# Tuning an antibody against a Christiangramia DUF3293 protein

The target is a DUF3293 domain-containing protein from Christiangramia, and the sequence shown may cover just one domain.

Target sequence: MKQELINAYYHTSYNIFEPPISIKIGQQNPQLDILLKNHHQSCWAYVTAYNPFSELLPDEENEERHCLLKDKLNEYPFLEGEGVGLDPSWNPEKSLLILGISETDAVKLGEYFQQNAIVVGRRKGQARLVLLK

The site centres on an acidic helical stretch from Glu60 to Asp71. It is flanked by a loop carrying Leu56, Leu57 and Pro58, and by a patch comprising Tyr112, Phe113 and Gln114. The binder is an antibody Fv, numbered sequentially along each chain.

Starting antibody: VH: QVQLVESGGGSVQPGRSLRLSCEASGFTFSEKSMHWVRQPPGKGLEWVSSIDGKGGSTAYADSVKGRFTISRDNARNSLYLQMNSLRLEDTAFYYCAKYADSSGEALSAFAYWGQGTLVTVSS VL: QSVLTQPPSASGTPGQRVTISCSGSSSIIDGGYLYWYQQLPGTAPKLLIYRNDKRASGVPDRFSGSRSGTSASLAISGLRSEDEADYYCAAFDFRRPSRTVFGTGTKVTVL

In silico complex, binder last:
């Protein structure tokens, strides 16, 4: 279970809709680095509220969780996106790229929404998987 | 527009089984989650069970887990609740319910309800 | 087992303001959106308030929802005889996916 889930994260495309950016774990992203510079931010996190602990929820409940995630980000700029895995039977998960959030605070946010992992990074760094449980 | 009609209620003795149905219309049934909520006569509301549009995700209240099974037939626009090993405390009106359709708003609000079907469990 | 607690009853005379409280654990109240339902005698529940304070379609503006910390409330201003009903708050329980938790209910009587 854990190993297959970790492998799925590494094969996932962590997309931002506007501007269009696609983040991959283990890679630096020059477009993301430009975006961070333009926002005067040095760090970021990519977080979803969908499907807590990777257990499938009804679409309506996942949408509510996504709305709740946005409501908790009063102090952070964020961009809308979706995580897309290789498994076509798994629907894309609405997600947020959160700018200027510390890894510590992003971990708390991911734990609040009962996520197995989040993706974090710094400007000019590689995207990093952080396992939450 | 949205219409939900429950059926299958009745009187049964403890330990027996009953199957409830809900016929749905006015929306694309297979795209929407469906829910059962019950209310003992003169008492409050209790969520019972939920199923997603494709039927792959189900959830149950602790009080019914292992005894009740939610299912759906998307070809017939029908929702079901199979109730086994019925107990006195299962006596209630059983409502079929659906979340609101509004985009961009909280979607876990029960905006549409049937009129309920009464299940009475008594010796 | 999650519980949202409401007073069992509330009353007022026509034209008065009645408030109904809703309280529960922080994982329920702080975790998700609050909803309010009205149930007129002999009928199915009707959604009044969603997303803490937004009125459902067709609900008069004399109904208002609010939330502060671990408490939520429904206020009915300009009380009318047709407001005599049972009122339930509801919320998600973040500890268990796909869980709507209903409050214990409040019977509002118009004197």
């Amino acid at each position: 279970m854990k190993q297959e889930l970790i492998n799925a994260y590494y094969h996932t495309s962590y997309n931002i809709f506007e501007p269009p950016i696609s983040i991959k774990i283990g890679q630096q992203n020059p477009q993301l680095d430009i975006l961070l510079k333009n926002h005067h931010q040095s760090c970021w996190a990519y977080v979803t509220a969908y499907n807590p602990f990777s257990e499938l929820l009804p679409d309506e409940e996942n949408e509510e969780r996504h709305c709740l995630l946005k409501d908790k980000l009063n102090e952070y700029p964020f961009l809308e996106g979706e995580g897309v895995g290789l498994d076509p039977s798994w629907n894309p998960e609405k997600s947020l790229l959160i700018l200027g959030i510390s890894e510590t605070d992003a971990v708390k946010l991911g734990e609040y929404f009962q996520q197995n992992a989040i993706v974090v990074g710094r400007r000019k760094g590689q995207a990093r998987l952080v396992l939450l449980k | 527009q949205v219409q939900l009609v429950e059926s299958g209620g009745g009187s049964v003795q403890p330990g027996r089984s009953l199957r409830l149905s809900c016929e749905a219309s006015g929306f694309t049934f297979s795209e929407k989650s469906m829910h059962w909520v019950r209310q003992p006569p003169g008492k409050g509301l209790e969520w019972v069970s939920s199923i997603d549009g494709k039927g792959g995700s189900t959830a149950y209240a602790d009080s019914v887990k292992g005894r009740f099974t939610i299912s759906r037939d998307n070809a017939r626009n029908s929702l079901y609740l199979q109730m086994n090993s019925l107990r006195l405390e299962d006596t209630a009106f059983y409502y079929c319910a659906k979340y609101a359709d509004s985009s961009g708003e909280a979607l876990s609000a029960f905006a549409y309800w049937g009129q309920g079907t009464l299940v009475t469990v008594s010796s | 087992q999650s519980v949202l607690t409401q007073p069992p009853s509330a009353s007022g005379t026509p034209g008065q303001r009645v408030t109904i409280s809703c309280s529960g654990s922080s994982s329920i109240i702080d975790g998700g959106y609050l909803y309010w339902y009205q149930q007129l005698p002999g009928t199915a529940p009707k959604l009044l308030i969603y997303r803490n304070d937004k009125r459902a379609s067709g609900v008069p503006d004399r109904f208002s929802g609010s939330r502060s910390g671990t408490s939520a409330s429904l206020a009915i201003s300009g009380l009318r005889s047709e407001d005599e009903a049972d009122y339930y708050c509801a919320a998600f329980d973040f500890r268990r996916p796909s869980r709507t938790v209903f409050g214990t209910g409040t019977k509002v009587t118009v004197l």

Every structure and binding outcome here was computed, and none was measured. Each design made one swap in the template, meaning the best design so far.

## The light-chain loops

The first design made the light-chain swap Ser98Trp in CDR-L3. The serine had hydrogen-bonded to the target's Glu61 through both side chain and backbone. The variant's predicted affinity was far lower than the template's. Tryptophan kept the backbone bond and reached the target's Pro58, but heavy-chain Asp52 and Ser57 lost their hold on that loop. The ring probably crowded its neighbours while giving up a useful hydroxyl.

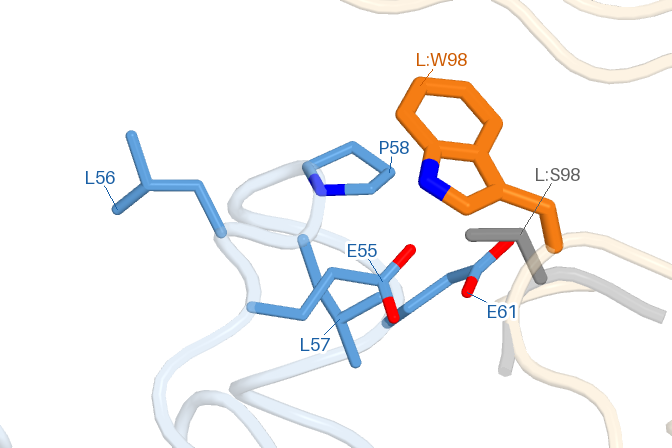
Light-chain Ser98Trp near the target's Pro58 and Glu61, with the old side chain gray, the new one orange and target residues blue. These views use one predicted model apiece and draw its polar contacts as dashes; the text counts only contacts that most of the models share.

Light-chain Phe94Glu replaced a ring that rested against the target's Leu68, Tyr112 and Phe113, at a position whose backbone bonded to Gln114. Modelled binding deteriorated. Glutamate traded all of this for a salt bridge with the target's Arg65, apparently poor compensation for uncovering a hydrophobic patch.

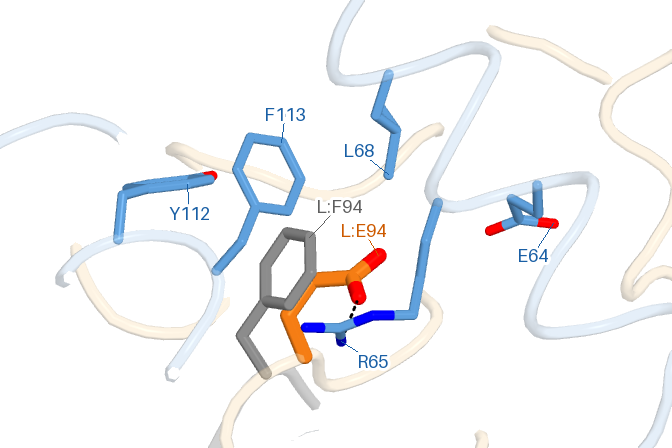
Light-chain Phe94Glu with the target's Arg65, Leu68, Tyr112 and Phe113.

In CDR-L2, light-chain Arg51Asn changed the salt-bridge partner of the target's Asp71. I'd call it a loser for predicted binding. Asparagine found no lasting contact, and light-chain Tyr33 lost its bond to the backbone of the target's Cys67. A short, neutral side chain presumably could not serve this acid as arginine had.

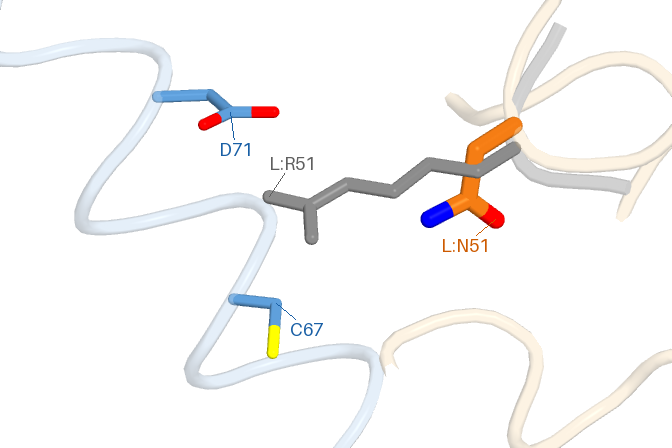
Light-chain Arg51Asn with the target's Cys67 and Asp71.

Light-chain Gly32Tyr put a ring in CDR-L1 where glycine had only grazed the target's Leu68. The models suggested a setback. Tyrosine merely brushed the target's Tyr112, while backbone bonds from light-chain Asp30 to Tyr112 and Phe94 to Gln114 disappeared. Phe94 bonded to the target's Arg65 instead, suggesting that the bulk had shifted the loops.

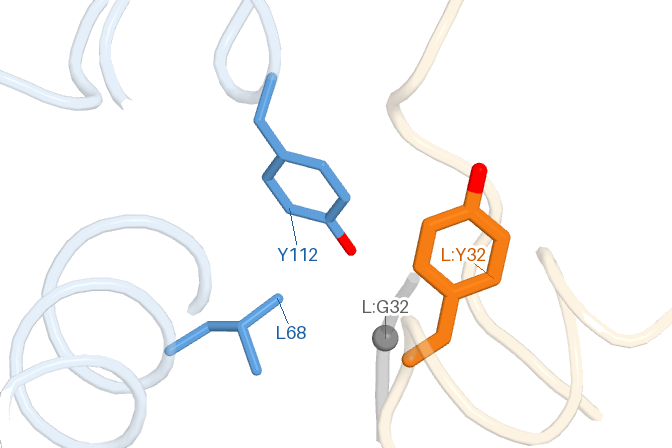
Light-chain Gly32Tyr with the target's Leu68 and Tyr112.

## Around the target's Pro58 and the adjoining helix

Heavy-chain Asp52Arg reversed the charge of a CDR-H2 residue lying against the target's Pro58. Computed affinity fell below the template's. Arginine lay along the target's Leu56 to Pro58, bonded to the Leu57 backbone and formed a salt bridge with Asp59. However, the light chain lost its bridge to Asp71 and its packing at Pro52 and Glu64. The local gains may have cost the antibody its wider fit.

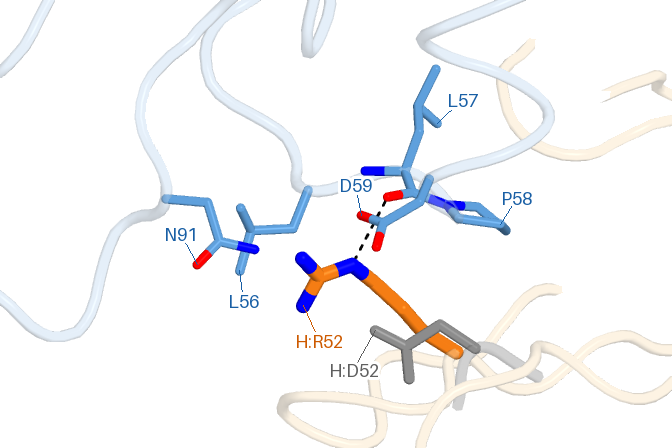
Heavy-chain Asp52Arg with the target's Leu56, Leu57, Pro58 and Asp59.

Heavy-chain Ser33Ile altered a CDR-H1 residue that touched the target's Pro58 and bonded to Glu60 through both backbone and side chain. Here, predicted binding deteriorated sharply. Isoleucine still met Pro58, but both bonds vanished, as did the contacts of heavy-chain Asp52 and Ser57. A branched hydrocarbon was probably too bulky and nonpolar for this spot.

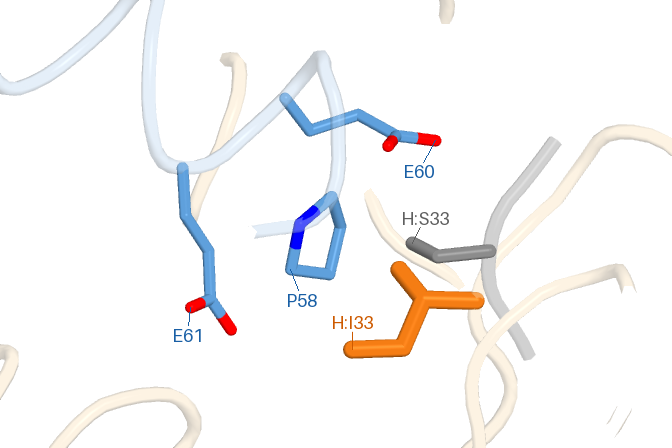
Heavy-chain Ser33Ile with the target's Pro58, Glu60 and Glu61.

Light-chain Tyr33Asn shortened a CDR-L1 residue that spanned the target's Glu64, Cys67, Leu68 and Asp71, hydrogen-bonding to Asp71 and the Cys67 backbone. It came out a loser in the predictions. Asparagine offered only a hydrogen bond to Glu64, which seemingly could not replace the ring's broad coverage of the helix.

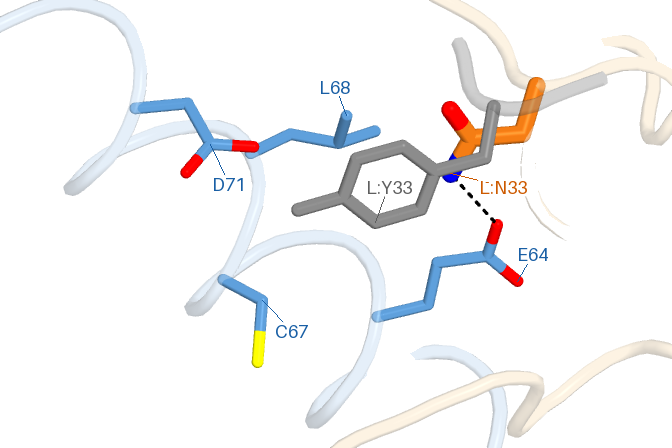
Light-chain Tyr33Asn with the target's Glu64, Cys67, Leu68 and Asp71.

Heavy-chain Ser57Val removed a CDR-H2 hydroxyl that bonded to the backbone of the target's Leu56. For computed binding, it was likely a wash. Valine settled against the target's Pro58, and heavy-chain Ser108 gained a bond to the Glu60 backbone, perhaps offsetting the loss. The template was retained.

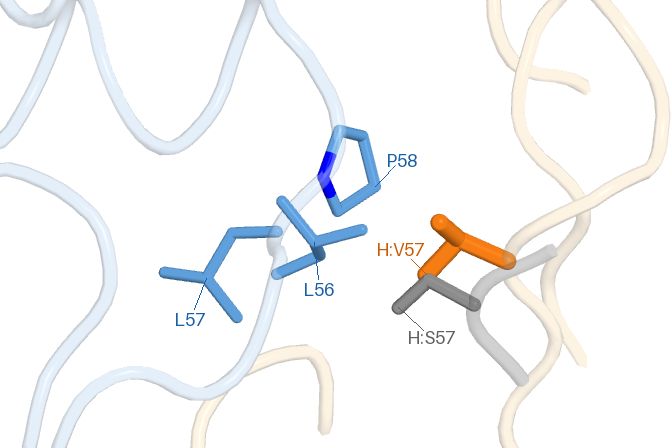
Heavy-chain Ser57Val with the target's Leu56, Leu57 and Pro58.

In CDR-H3, heavy-chain Ser108Ala trimmed a residue whose backbone and hydroxyl both bonded to the target's Glu64. Predicted affinity rose above the template's. Alanine kept the backbone bond and nestled against Glu64, although light-chain Phe92 lost touch with that residue. Burying a hydroxyl costs its bonds to water, so a methyl may have been the cheaper fit. This design became the template.

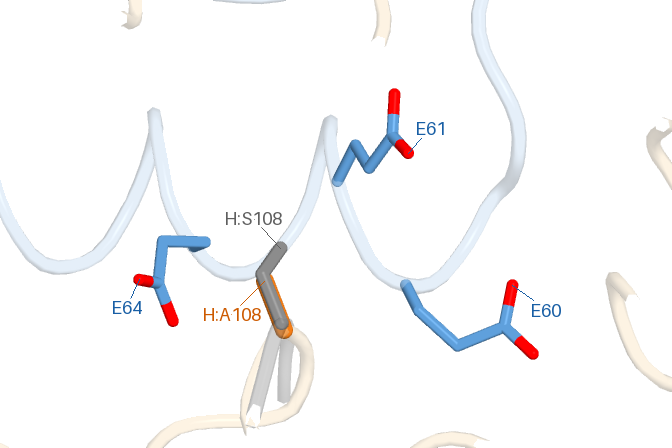
Heavy-chain Ser108Ala with the target's Glu60, Glu61 and Glu64.

## The light chain along the helix and rim

Light-chain Arg95His changed a CDR-L3 residue that only skimmed the target's Gln114. Modelled binding held steady. Histidine made equally slight contact, suggesting that this side chain contributed little, and the swap was not kept.

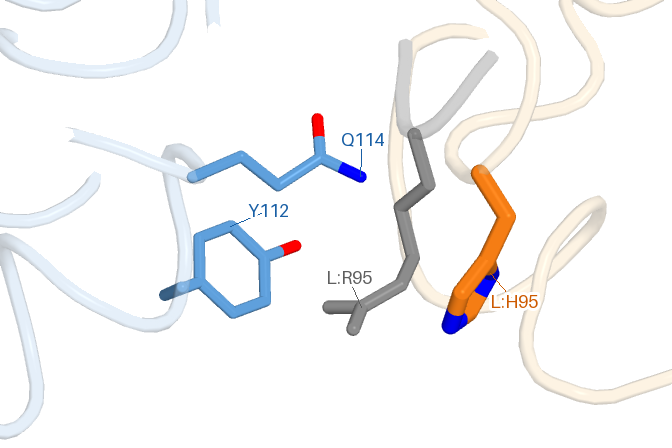
Light-chain Arg95His with the target's Tyr112 and Gln114.

Light-chain Tyr33Val revisited the ring covering the target's helix, which in this template also bonded to the Leu68 backbone. I'd call it a big loser for predicted binding. Valine scarcely reached the target's Glu64. Lacking both length and a polar group, it apparently replaced none of tyrosine's functions.

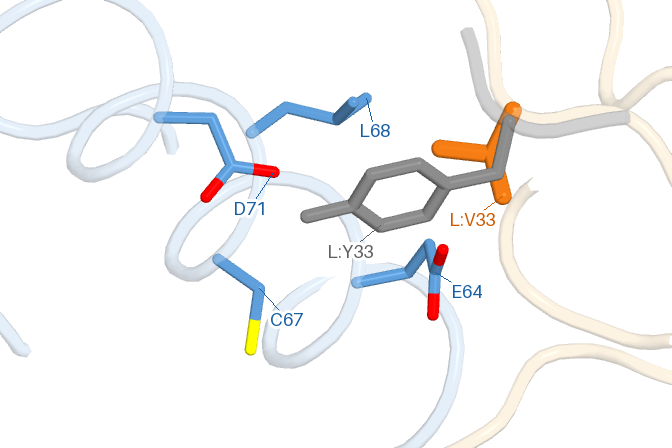
Light-chain Tyr33Val with the target's Glu64, Cys67, Leu68 and Asp71.

Nearby, light-chain Tyr35Trp enlarged a residue that hydrogen-bonded to the target's Glu64. The prediction was roughly a wash. Tryptophan leaned on Glu64 instead, and light-chain Gly31 and Gly32 gained backbone bonds to the target's Lys72 and Tyr112, while light-chain Ser98 lost its backbone bond to Glu61. These changes may have cancelled out, and the template kept tyrosine.

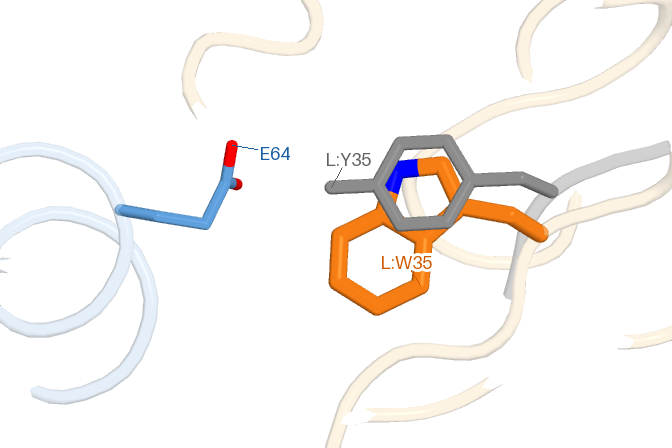
Light-chain Tyr35Trp with the target's Glu64.

Light-chain Thr100Arg lengthened a CDR-L3 residue that had no consistent target contact. The variant's computed affinity was higher than the template's. Arginine only just reached the target's Glu61. Light-chain Pro97 gained packing against the target's Phe53, while light-chain Ser98 lost its backbone bond to Glu61. Positive charge near the acidic helix may have helped, but no salt bridge appeared, so the cause remained uncertain. The swap joined heavy-chain Ser108Ala in the template.

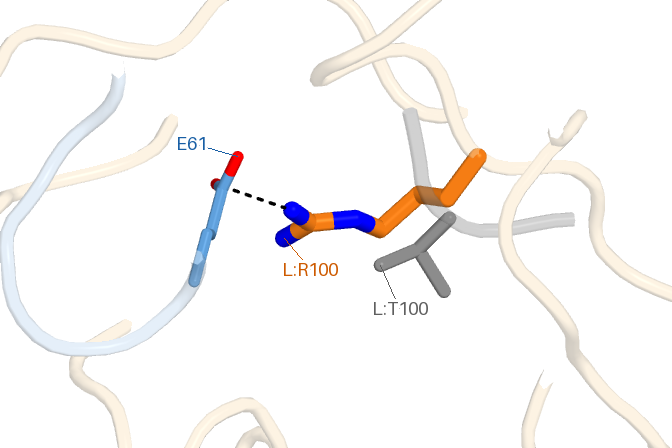
Light-chain Thr100Arg with the target's Glu61.

## Both chains facing the helix, and the CDR-L1 edge

Heavy-chain Ser33Gly removed the side chain that touched the target's Pro58 and bonded to Glu60. Predicted binding deteriorated. Only the backbone bond to Glu60 survived. Taken with the isoleucine result, this suggested that serine offered both a suitable size and a useful hydroxyl.

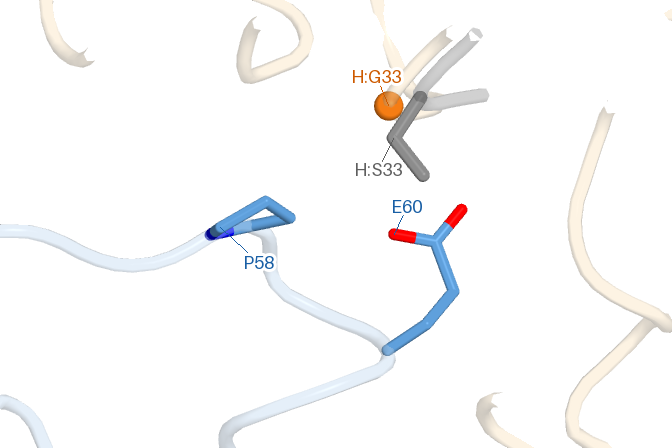
Heavy-chain Ser33Gly with the target's Pro58 and Glu60.

Heavy-chain Leu107Tyr changed a CDR-H3 residue resting on the target's Glu63. I'd call it neutral for modelled binding. Tyrosine gave up that contact and only brushed the target's Glu64, so leucine's packing probably mattered little. The template stayed unchanged.

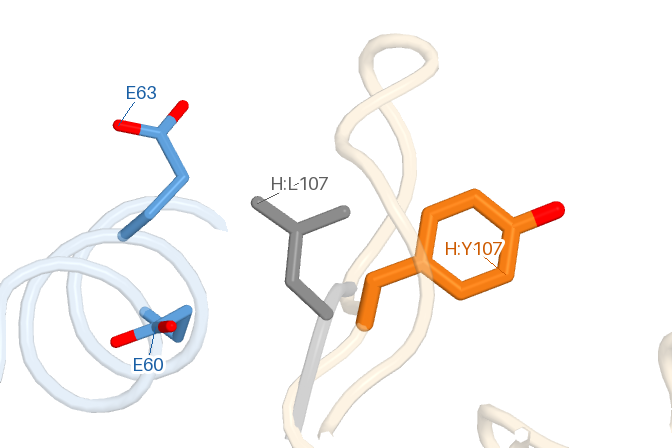
Heavy-chain Leu107Tyr with the target's Glu60 and Glu63.

Light-chain Tyr33Met put a flexible chain in place of the ring that covered the target's helix and bonded to Asp71 and the Cys67 and Leu68 backbone. The calculations pointed to a setback. Methionine preserved packing against Glu64, Cys67 and Leu68 but made no hydrogen bonds. With asparagine and valine also falling short, the position seemed to need coverage and polar bonding together.

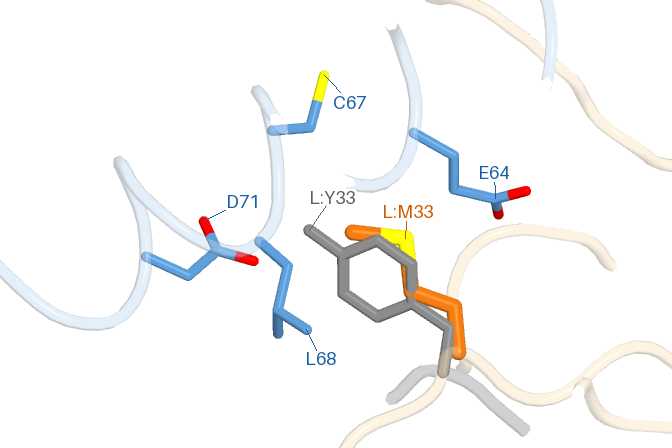
Light-chain Tyr33Met with the target's Glu64, Cys67, Leu68 and Asp71.

Light-chain Asp30Glu extended a CDR-L1 acid that, in this template, only grazed the target's Tyr112. Predicted affinity was about the same as the template's. Glutamate stayed just as peripheral, which probably made the extra length irrelevant, and aspartate was kept.

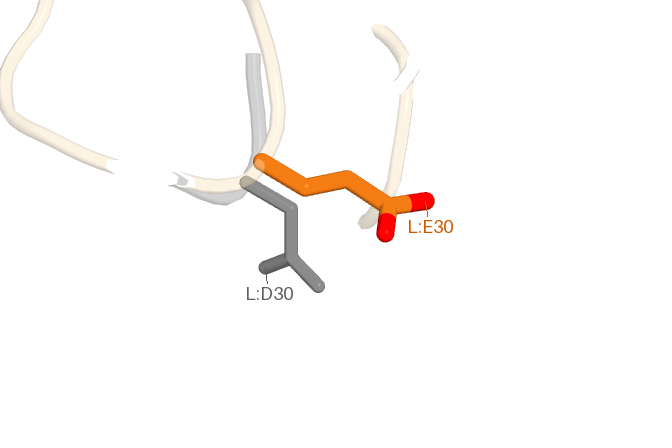
Light-chain Asp30Glu, with no target residue close enough to be drawn.

## What the target wants from a binder

The best design carried heavy-chain Ser108Ala + light-chain Thr100Arg. It was predicted to bind better than the starting antibody, and its interface was modelled with confidence.

Final antibody: VH: QVQLVESGGGSVQPGRSLRLSCEASGFTFSEKSMHWVRQPPGKGLEWVSSIDGKGGSTAYADSVKGRFTISRDNARNSLYLQMNSLRLEDTAFYYCAKYADSSGEALAAFAYWGQGTLVTVSS VL: QSVLTQPPSASGTPGQRVTISCSGSSSIIDGGYLYWYQQLPGTAPKLLIYRNDKRASGVPDRFSGSRSGTSASLAISGLRSEDEADYYCAAFDFRRPSRRVFGTGTKVTVL

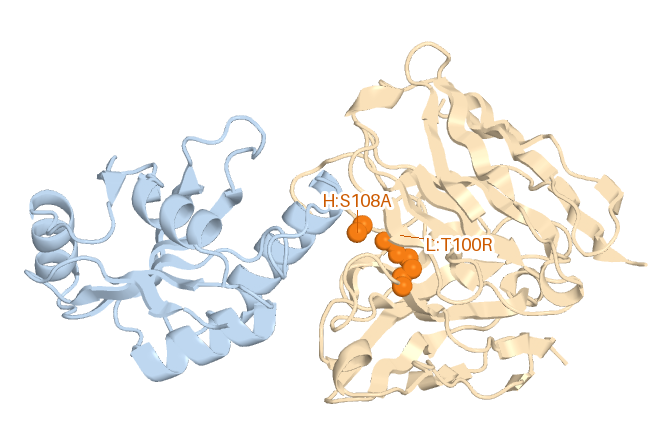
The final complex, with the target pale blue, the antibody pale orange and side chains that differ from the start as orange spheres.

On the light chain, the predictions favored two aromatic anchors: Tyr33, covering the target's helix and bonding to Asp71, and Phe94, against the target's Leu68, Tyr112 and Phe113. They also favored positive charge facing acids, with light-chain Arg51 bridging to the target's Asp71 and Arg100 near Glu61.

Close to the glutamates, small side chains were preferred. Heavy-chain Ser33 and light-chain Ser98 supplied hydroxyls to the target's Glu60 and Glu61, while heavy-chain Ala108 offered a methyl and a backbone bond to Glu64. Heavy-chain positions 57 and 107 and light-chain positions 30, 35 and 95 each tolerated the one alternative tried.

The predictions argued against bulk at heavy-chain 33 or light-chain 32 and 98, against glycine at heavy-chain 33, and against losing either aromatic anchor or the bridge to Asp71. New salt bridges were not enough in themselves: those from heavy-chain Arg52 and light-chain Glu94 came with lost contacts and weaker predicted binding.